How can a nanobody grip a surface where greasy leucines lie among charged and polar side chains? It has to cover the former while giving the latter partners to replace the water they lose. That is the problem posed by this target, an AraC-type arabinose-binding/dimerisation domain-containing protein from Pseudomonadota.

Target sequence: MTEHEFRKLLAEQGFDEPLLIERAASARLDNHVHPFEALALILTGDITISTEQGDTTYHPGETFHLQPNELHREAFGPQGVSYLAGRKYE

Starting nanobody: QLQLVESGGGLVQAGGSMRLSCAASRNSGVYIDGWHRQAPGKQRELVAKIFVGDTDYADSVKGRFTISRDNTKNTVYLQMNSLKVEDTAVYYCAAELFGSKGTYWGQGTQVTVSS

All structures and outcomes here come from comparing computer predictions of the complex, and none is measured. Each round mutates the reference, the best design so far. Numbering is sequential along each chain, with no antibody scheme, and residues belong to the binder unless marked as the target's.

## Round 1

Q: What does Ser28Tyr + Phe51Trp + Gly53His do to the starting design?

A: It is predicted to weaken binding greatly. In the reference, Ser28 in CDR1 hydrogen-bonds to target Glu37 and Gln67, while in CDR2 Phe51 rests against target Glu5 and Gly53 grazes target Glu12. All three positions grow, so crowding is plausible, but the variant cannot be placed reliably.

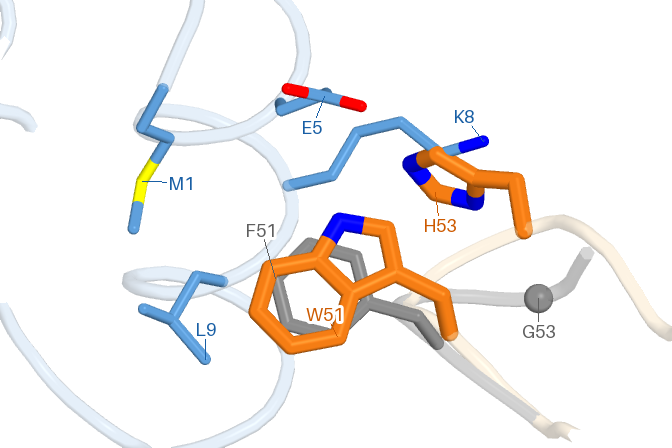
Phe51Trp + Gly53His overlaid on the earlier pose near target Glu5, Lys8 and Leu9, with old side chains gray, new ones orange and target residues blue. Only one of the repeated predictions is pictured each time, with dashes for its possible hydrogen bonds; a bond that most other predictions lack is treated as absent in the text.

## Round 2

Q: How does Ser28Thr + Leu97Arg + Gly102Glu fare?

A: It scores about level with the reference and is not kept. Thr28 only brushes target Gln67, and CDR3 positions 97 and 102 make no lasting contact before or after. Gly99 loses its backbone hydrogen bond to target Thr63, and Lys101 its salt bridge to target Glu62. The contacts do not explain why these losses cost so little.

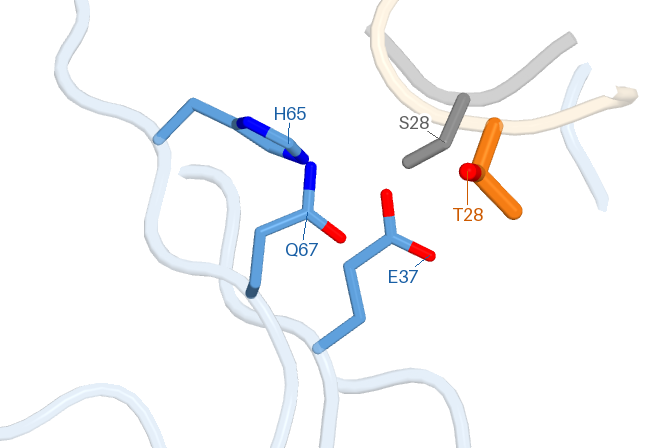
Ser28Thr beside target Glu37, His65 and Gln67.

## Round 3

Q: What follows from Ser28Thr + Val52Tyr + Phe98Val?

A: The variant comes out far behind in the prediction, with no dependable pose. Phe98 in CDR3 normally nestles against target Leu9, Gln13, Leu39 and His65, and Val52 against target Lys8 and Leu9. Valine may underfill the first site and tyrosine overfill the second, though neither is tested alone.

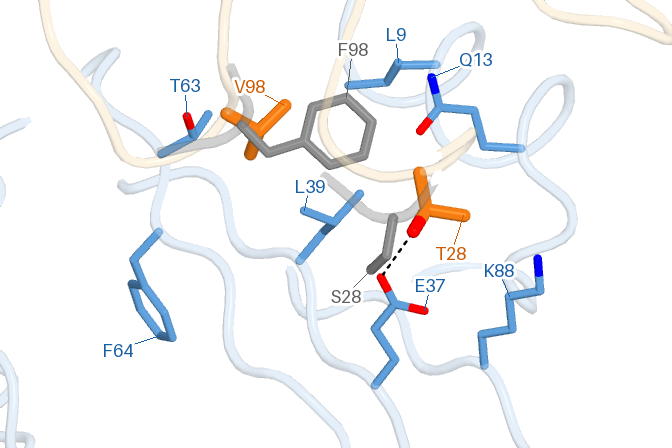
Phe98Val + Ser28Thr with target Leu9, Gln13, Glu37 and Leu39.

## Round 4

Q: Where does Ser28Tyr + Gly29His + Phe98Ser land?

A: Far below the reference, and its placement is uncertain. A small polar serine probably cannot replace the Phe98 ring against the target's leucines. Added bulk at Ser28 and at Gly29, which skims target Glu37 and His65, could also contribute.

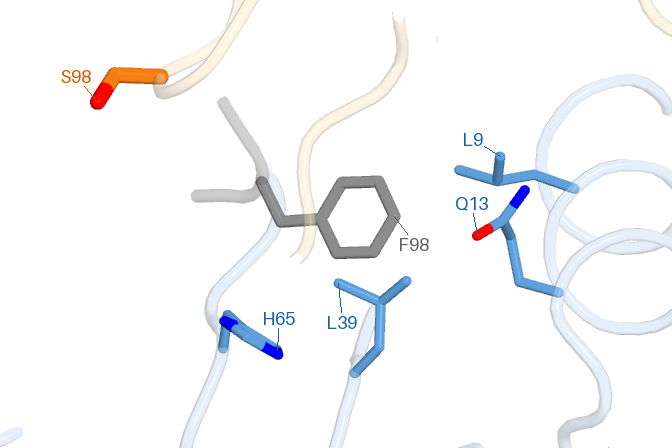
Phe98Ser overlaid on the earlier pose among target Leu9, Gln13, Leu39 and His65.

## Round 5

Q: How does Ser28Asn + Gly29Gln + Val52Lys compare?

A: Predicted binding weakens sharply, and no trustworthy complex emerges. Val52 lies against target Lys8 and Leu9, its backbone hydrogen-bonded to that lysine. A second positive charge here may be repelled, but the two CDR1 mutations could share the blame.

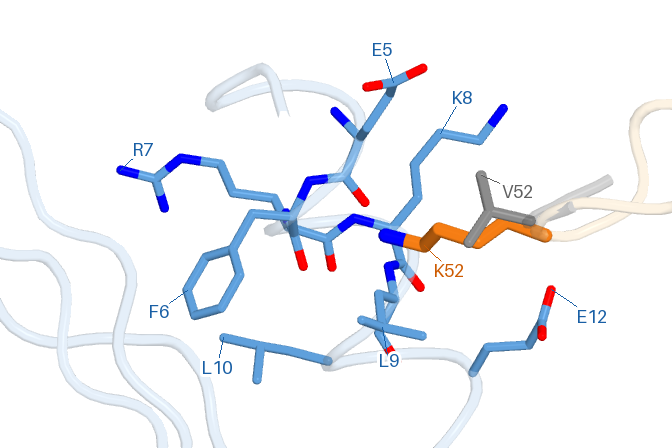
Val52Lys overlaid on the earlier pose beside target Glu5, Lys8, Leu9 and Glu12.

## Round 6

Q: What about three asparagines, Ser28Asn + Val52Asn + Gly99Asn?

A: This design scores far below the reference and finds no settled pose. Asn52 puts a polar amide where valine offers the target helix a hydrocarbon surface. Asn99 adds a side chain where the CDR3 backbone bonds to target Thr63. Either could hurt, as could replacing the Ser28 hydroxyl.

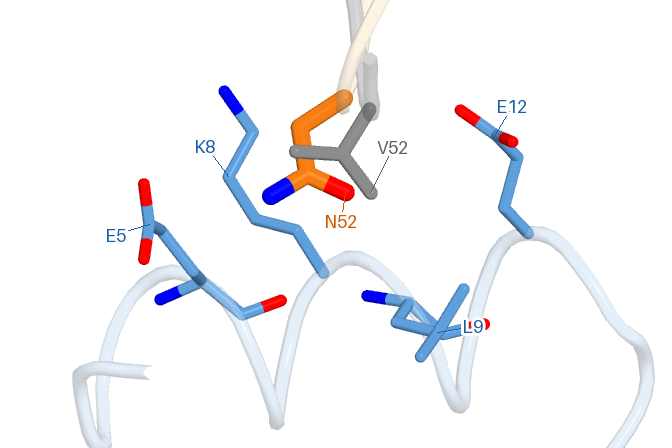
Val52Asn overlaid on the earlier pose near target Lys8, Leu9 and Glu12.

## Round 7

Q: What is the effect of Gly29Asn + Phe51Leu + Asp54Glu?

A: Binding is predicted to be much weaker. Leu51 removes the ring that meets target Glu5, Glu54 lengthens a side chain just touching target Lys8, and Asn29 may restrict a flexible loop position. Without a reliable pose, the cause stays open.

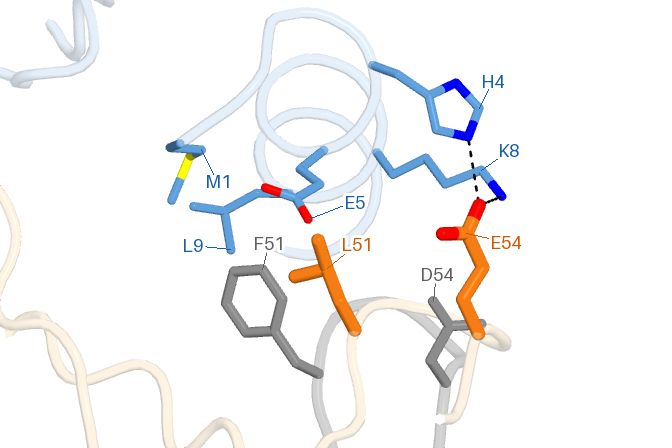
Phe51Leu + Asp54Glu with target Met1, Glu5, Lys8 and Leu9.

## Round 8

Q: What does Asp33Thr do by itself?

A: It is predicted to strengthen binding, and the variant becomes the reference. Neither side chain at this CDR1 position touches the target consistently, so contacts do not explain the gain. Removing a charge may help the neighbouring loops settle.

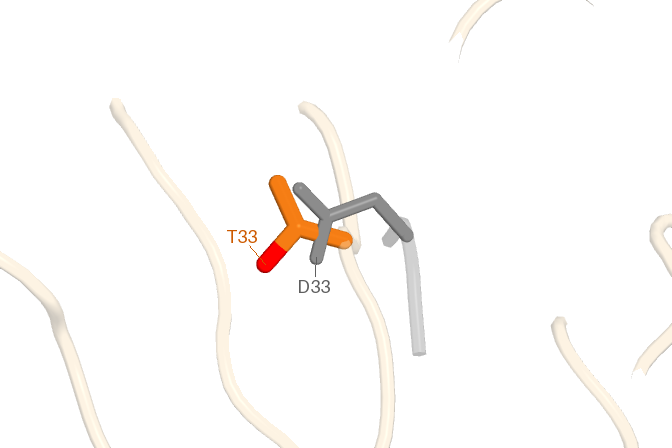
Asp33Thr, with no target residue close enough to draw.

## Round 9

Q: With Thr33 in place, how does Ser28Asp + Gly53Pro + Asp54Tyr fare?

A: It falls far behind in the prediction and cannot be positioned with confidence. Asp28 would bring a negative charge toward target Glu37, proline may distort the CDR2 turn, and Tyr54 removes an acid near target Lys8. Their effects cannot be separated.

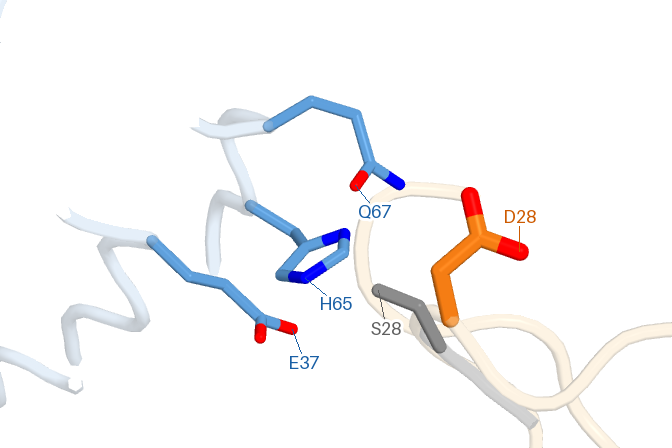
Ser28Asp overlaid on the earlier pose beside target Glu37, His65 and Gln67.

## Round 10

Q: What happens with Gly99Gln alone?

A: The design scores far below the reference, and its pose becomes unreliable. Gly99 bonds to target Thr63 through its backbone, which glutamine could do in principle. The loss therefore suggests that this close approach to the target strand needs glycine's small size or flexibility.

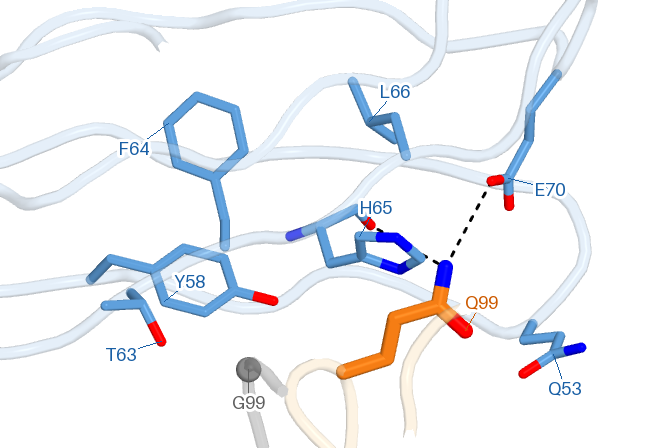
Gly99Gln with target Tyr58, Thr63, Phe64 and His65.

## Round 11

Q: And Ser28Ile alone?

A: It is predicted to weaken binding severely, leaving no convincing pose. Isoleucine has no hydroxyl to offer target Glu37 and Gln67, and a larger, greasy group probably suits this polar patch poorly.

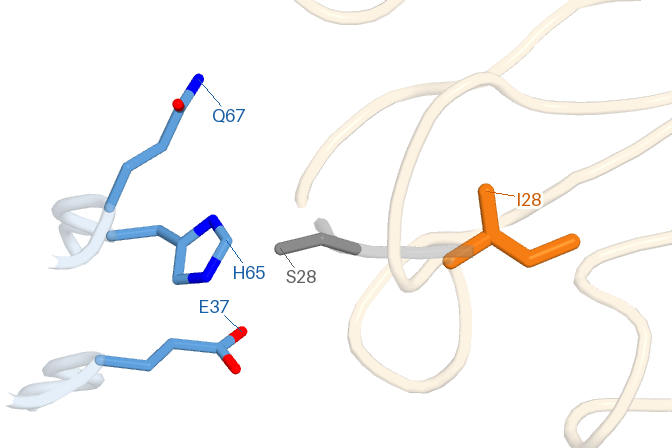
Ser28Ile beside target Glu37, His65 and Gln67.

## Round 12

Q: What comes of Phe98Tyr + Gly99Ile + Lys101Tyr in CDR3?

A: The variant lands far behind in the prediction, its placement unresolved. Tyr98 adds a hydroxyl near the target's leucines, and Tyr101 gives up the charge that pairs with target Glu62. Round 10 suggests that losing Gly99 could be enough on its own.

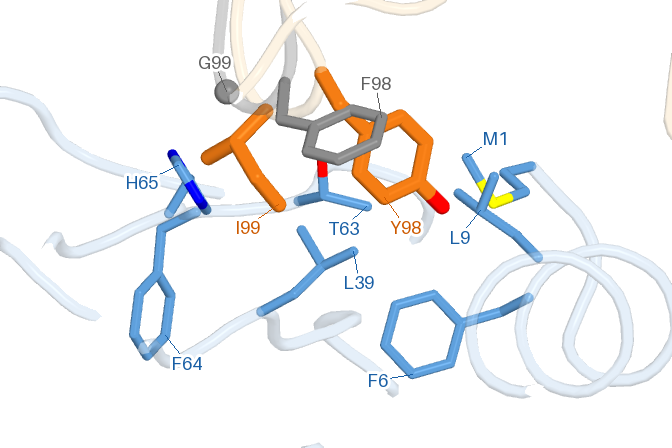
Phe98Tyr + Gly99Ile overlaid on the earlier pose near target Leu9, Leu39, Thr63 and His65.

## Round 13

Q: How does Ser28Thr + Gly53Glu + Leu97Arg compare?

A: It scores above the reference, and all three mutations carry forward. Where Gly53 only grazes target Glu12, Glu53 lies along target Lys8 and forms a salt bridge with it. Phe51 gains packing against target Leu9, and Val52 against target Glu12, although Val52 loses its backbone bond to target Lys8. Thr28 gives up serine's hydrogen bonds, and Arg97 has no stable partner. Both also appear in the neutral round 2, making Glu53 the likeliest contributor, though it is not isolated.

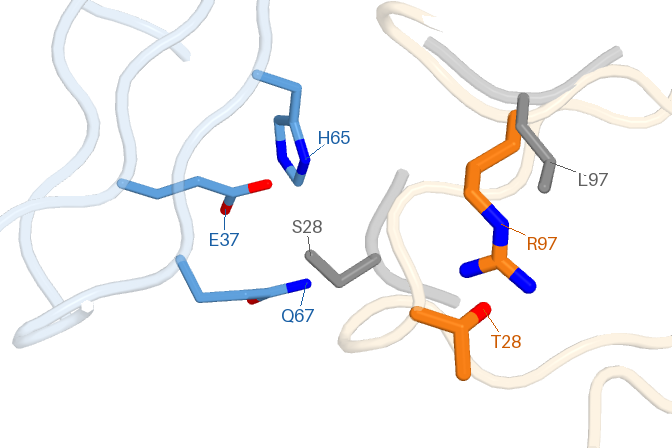
Ser28Thr + Leu97Arg with target Glu37, His65 and Gln67.

## Round 14

Q: What does Thr28Ser + Glu96Leu + Thr103Pro do?

A: It comes out behind in the prediction and is dropped. Position 28 loses its light touch on target Gln67, while Lys101 gains packing against target Glu62. Positions 96 and 103 have no lasting contact either way, so the interface explains little. Proline might strain the CDR3 backbone.

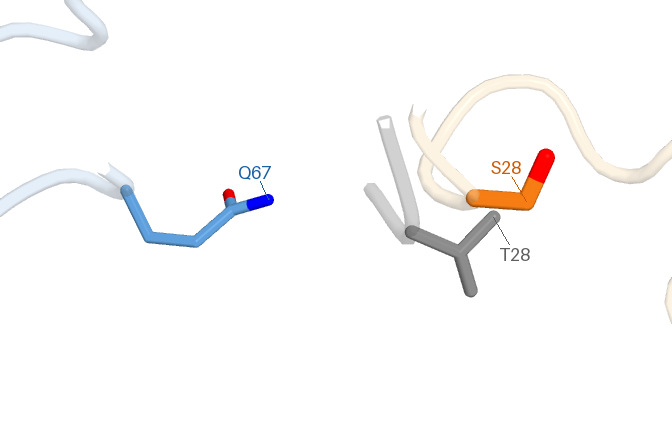
Thr28Ser near target Gln67.

## Round 15

Q: What does the reversal Arg97Leu change?

A: Predicted binding is essentially unchanged, so the reference keeps Arg97. Neither residue engages the target steadily, which may be why such different side chains are tolerated.

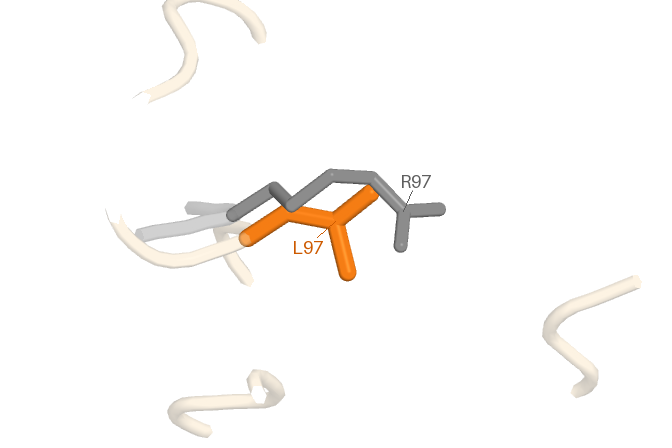
Arg97Leu, with no target residue near enough to show.

## Round 16

Q: How does Asn27Gly + Gly29Glu + Tyr31Arg in CDR1 fare?

A: It scores far below the reference and has no credible pose. Tyr31 lies across target Leu9, Glu12 and Gln13 and hydrogen-bonds to that glutamate, a fit that flexible arginine may not reproduce. Asn27 brushes target Gln67, and Gly29 target His65 and Gln67, so their replacement may matter too.

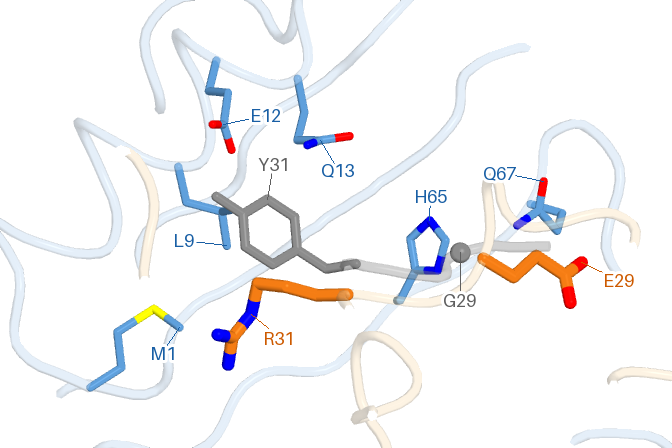
Tyr31Arg + Gly29Glu with target Leu9, Glu12, Gln13, His65 and Gln67.

## Round 17

Q: What follows from Thr28Ser + Glu96Leu + Arg97Leu?

A: It comes out ahead in the prediction and becomes the reference. Ser28 trades threonine's light touch on target Gln67 for a hydrogen bond to target Glu37. Leu96 just reaches target Met1, against which Phe51 no longer packs. Framework Asn71 gains a hydrogen bond to target Glu12, and Lys101 gains packing against target Glu62. Since Arg97Leu alone is neutral, the benefit probably involves one or both of the other mutations, which in turn casts suspicion on Pro103 in round 14.

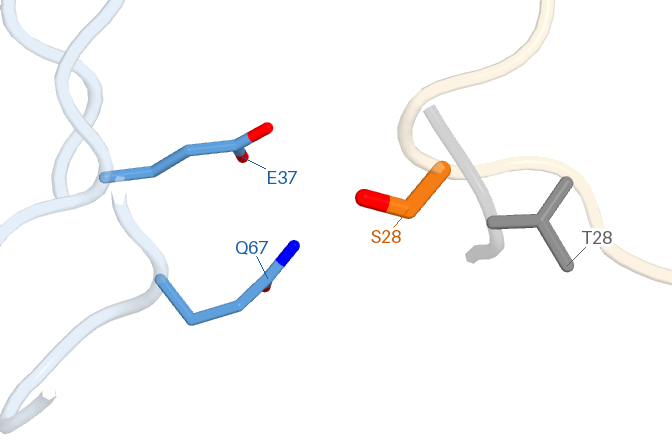
Thr28Ser near target Glu37 and Gln67, with the old binder overlaid on the new pose.

## Round 18

Q: What is the effect of Tyr31Trp?

A: It is predicted to weaken binding greatly. Tryptophan still covers target Leu9, Glu12 and Gln13, but tyrosine's hydrogen bond to that glutamate disappears. So do the Ser28 bond to target Glu37, Phe51 packing against target Leu9 and Asn71 packing against target Glu12. The site appears to favor tyrosine's hydroxyl, its smaller ring, or both.

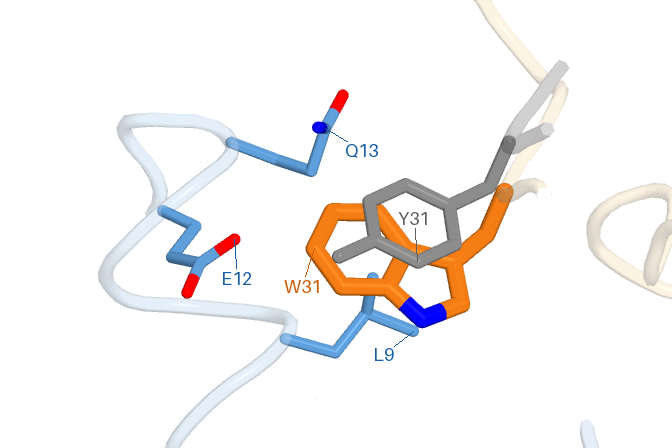
Tyr31Trp against target Leu9, Glu12 and Gln13.

## The resulting design

The best design comes from round 17 and differs from the start by Asp33Thr + Gly53Glu + Glu96Leu. It scores far above the starting nanobody, and its interface is predicted with moderate confidence.

Final sequence: QLQLVESGGGLVQAGGSMRLSCAASRNSGVYITGWHRQAPGKQRELVAKIFVEDTDYADSVKGRFTISRDNTKNTVYLQMNSLKVEDTAVYYCAALLFGSKGTYWGQGTQVTVSS

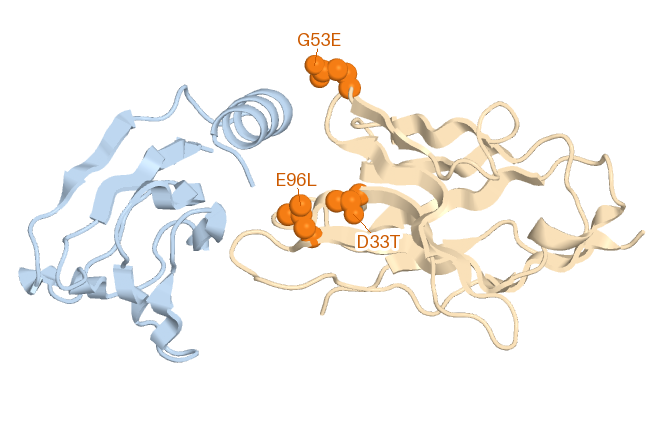
The whole final complex, target pale blue and binder pale orange, with the side chains changed by Asp33Thr + Gly53Glu + Glu96Leu as orange spheres.

## What this target wants

The predictions favor an aromatic core around target Leu9. Tyr31 supplies both a ring and a hydrogen bond to target Glu12, Phe98 reaches across to target Leu39 and His65, and Phe51 and Val52 add nonpolar packing along the helix.

Around that core, they favor matched polar partners: acidic Glu53 and Asp54 for target Lys8, basic Lys101 for target Glu62, and the Asn71 amide for target Glu12. Position 28 suits a small hydroxyl side chain, serine or threonine, and position 99 suits glycine, whose backbone meets target Thr63. Thr33 helps without steady contact, while Leu96 is never tested alone.

The clearest things to avoid, each shown by a single mutation, are isoleucine at 28, tryptophan at 31 and glutamine at 99. Proline at 103 and replacements of Gly29, Phe51, Val52 or Phe98 also accompany weaker predicted binding, but only in combinations, so those warnings are less certain.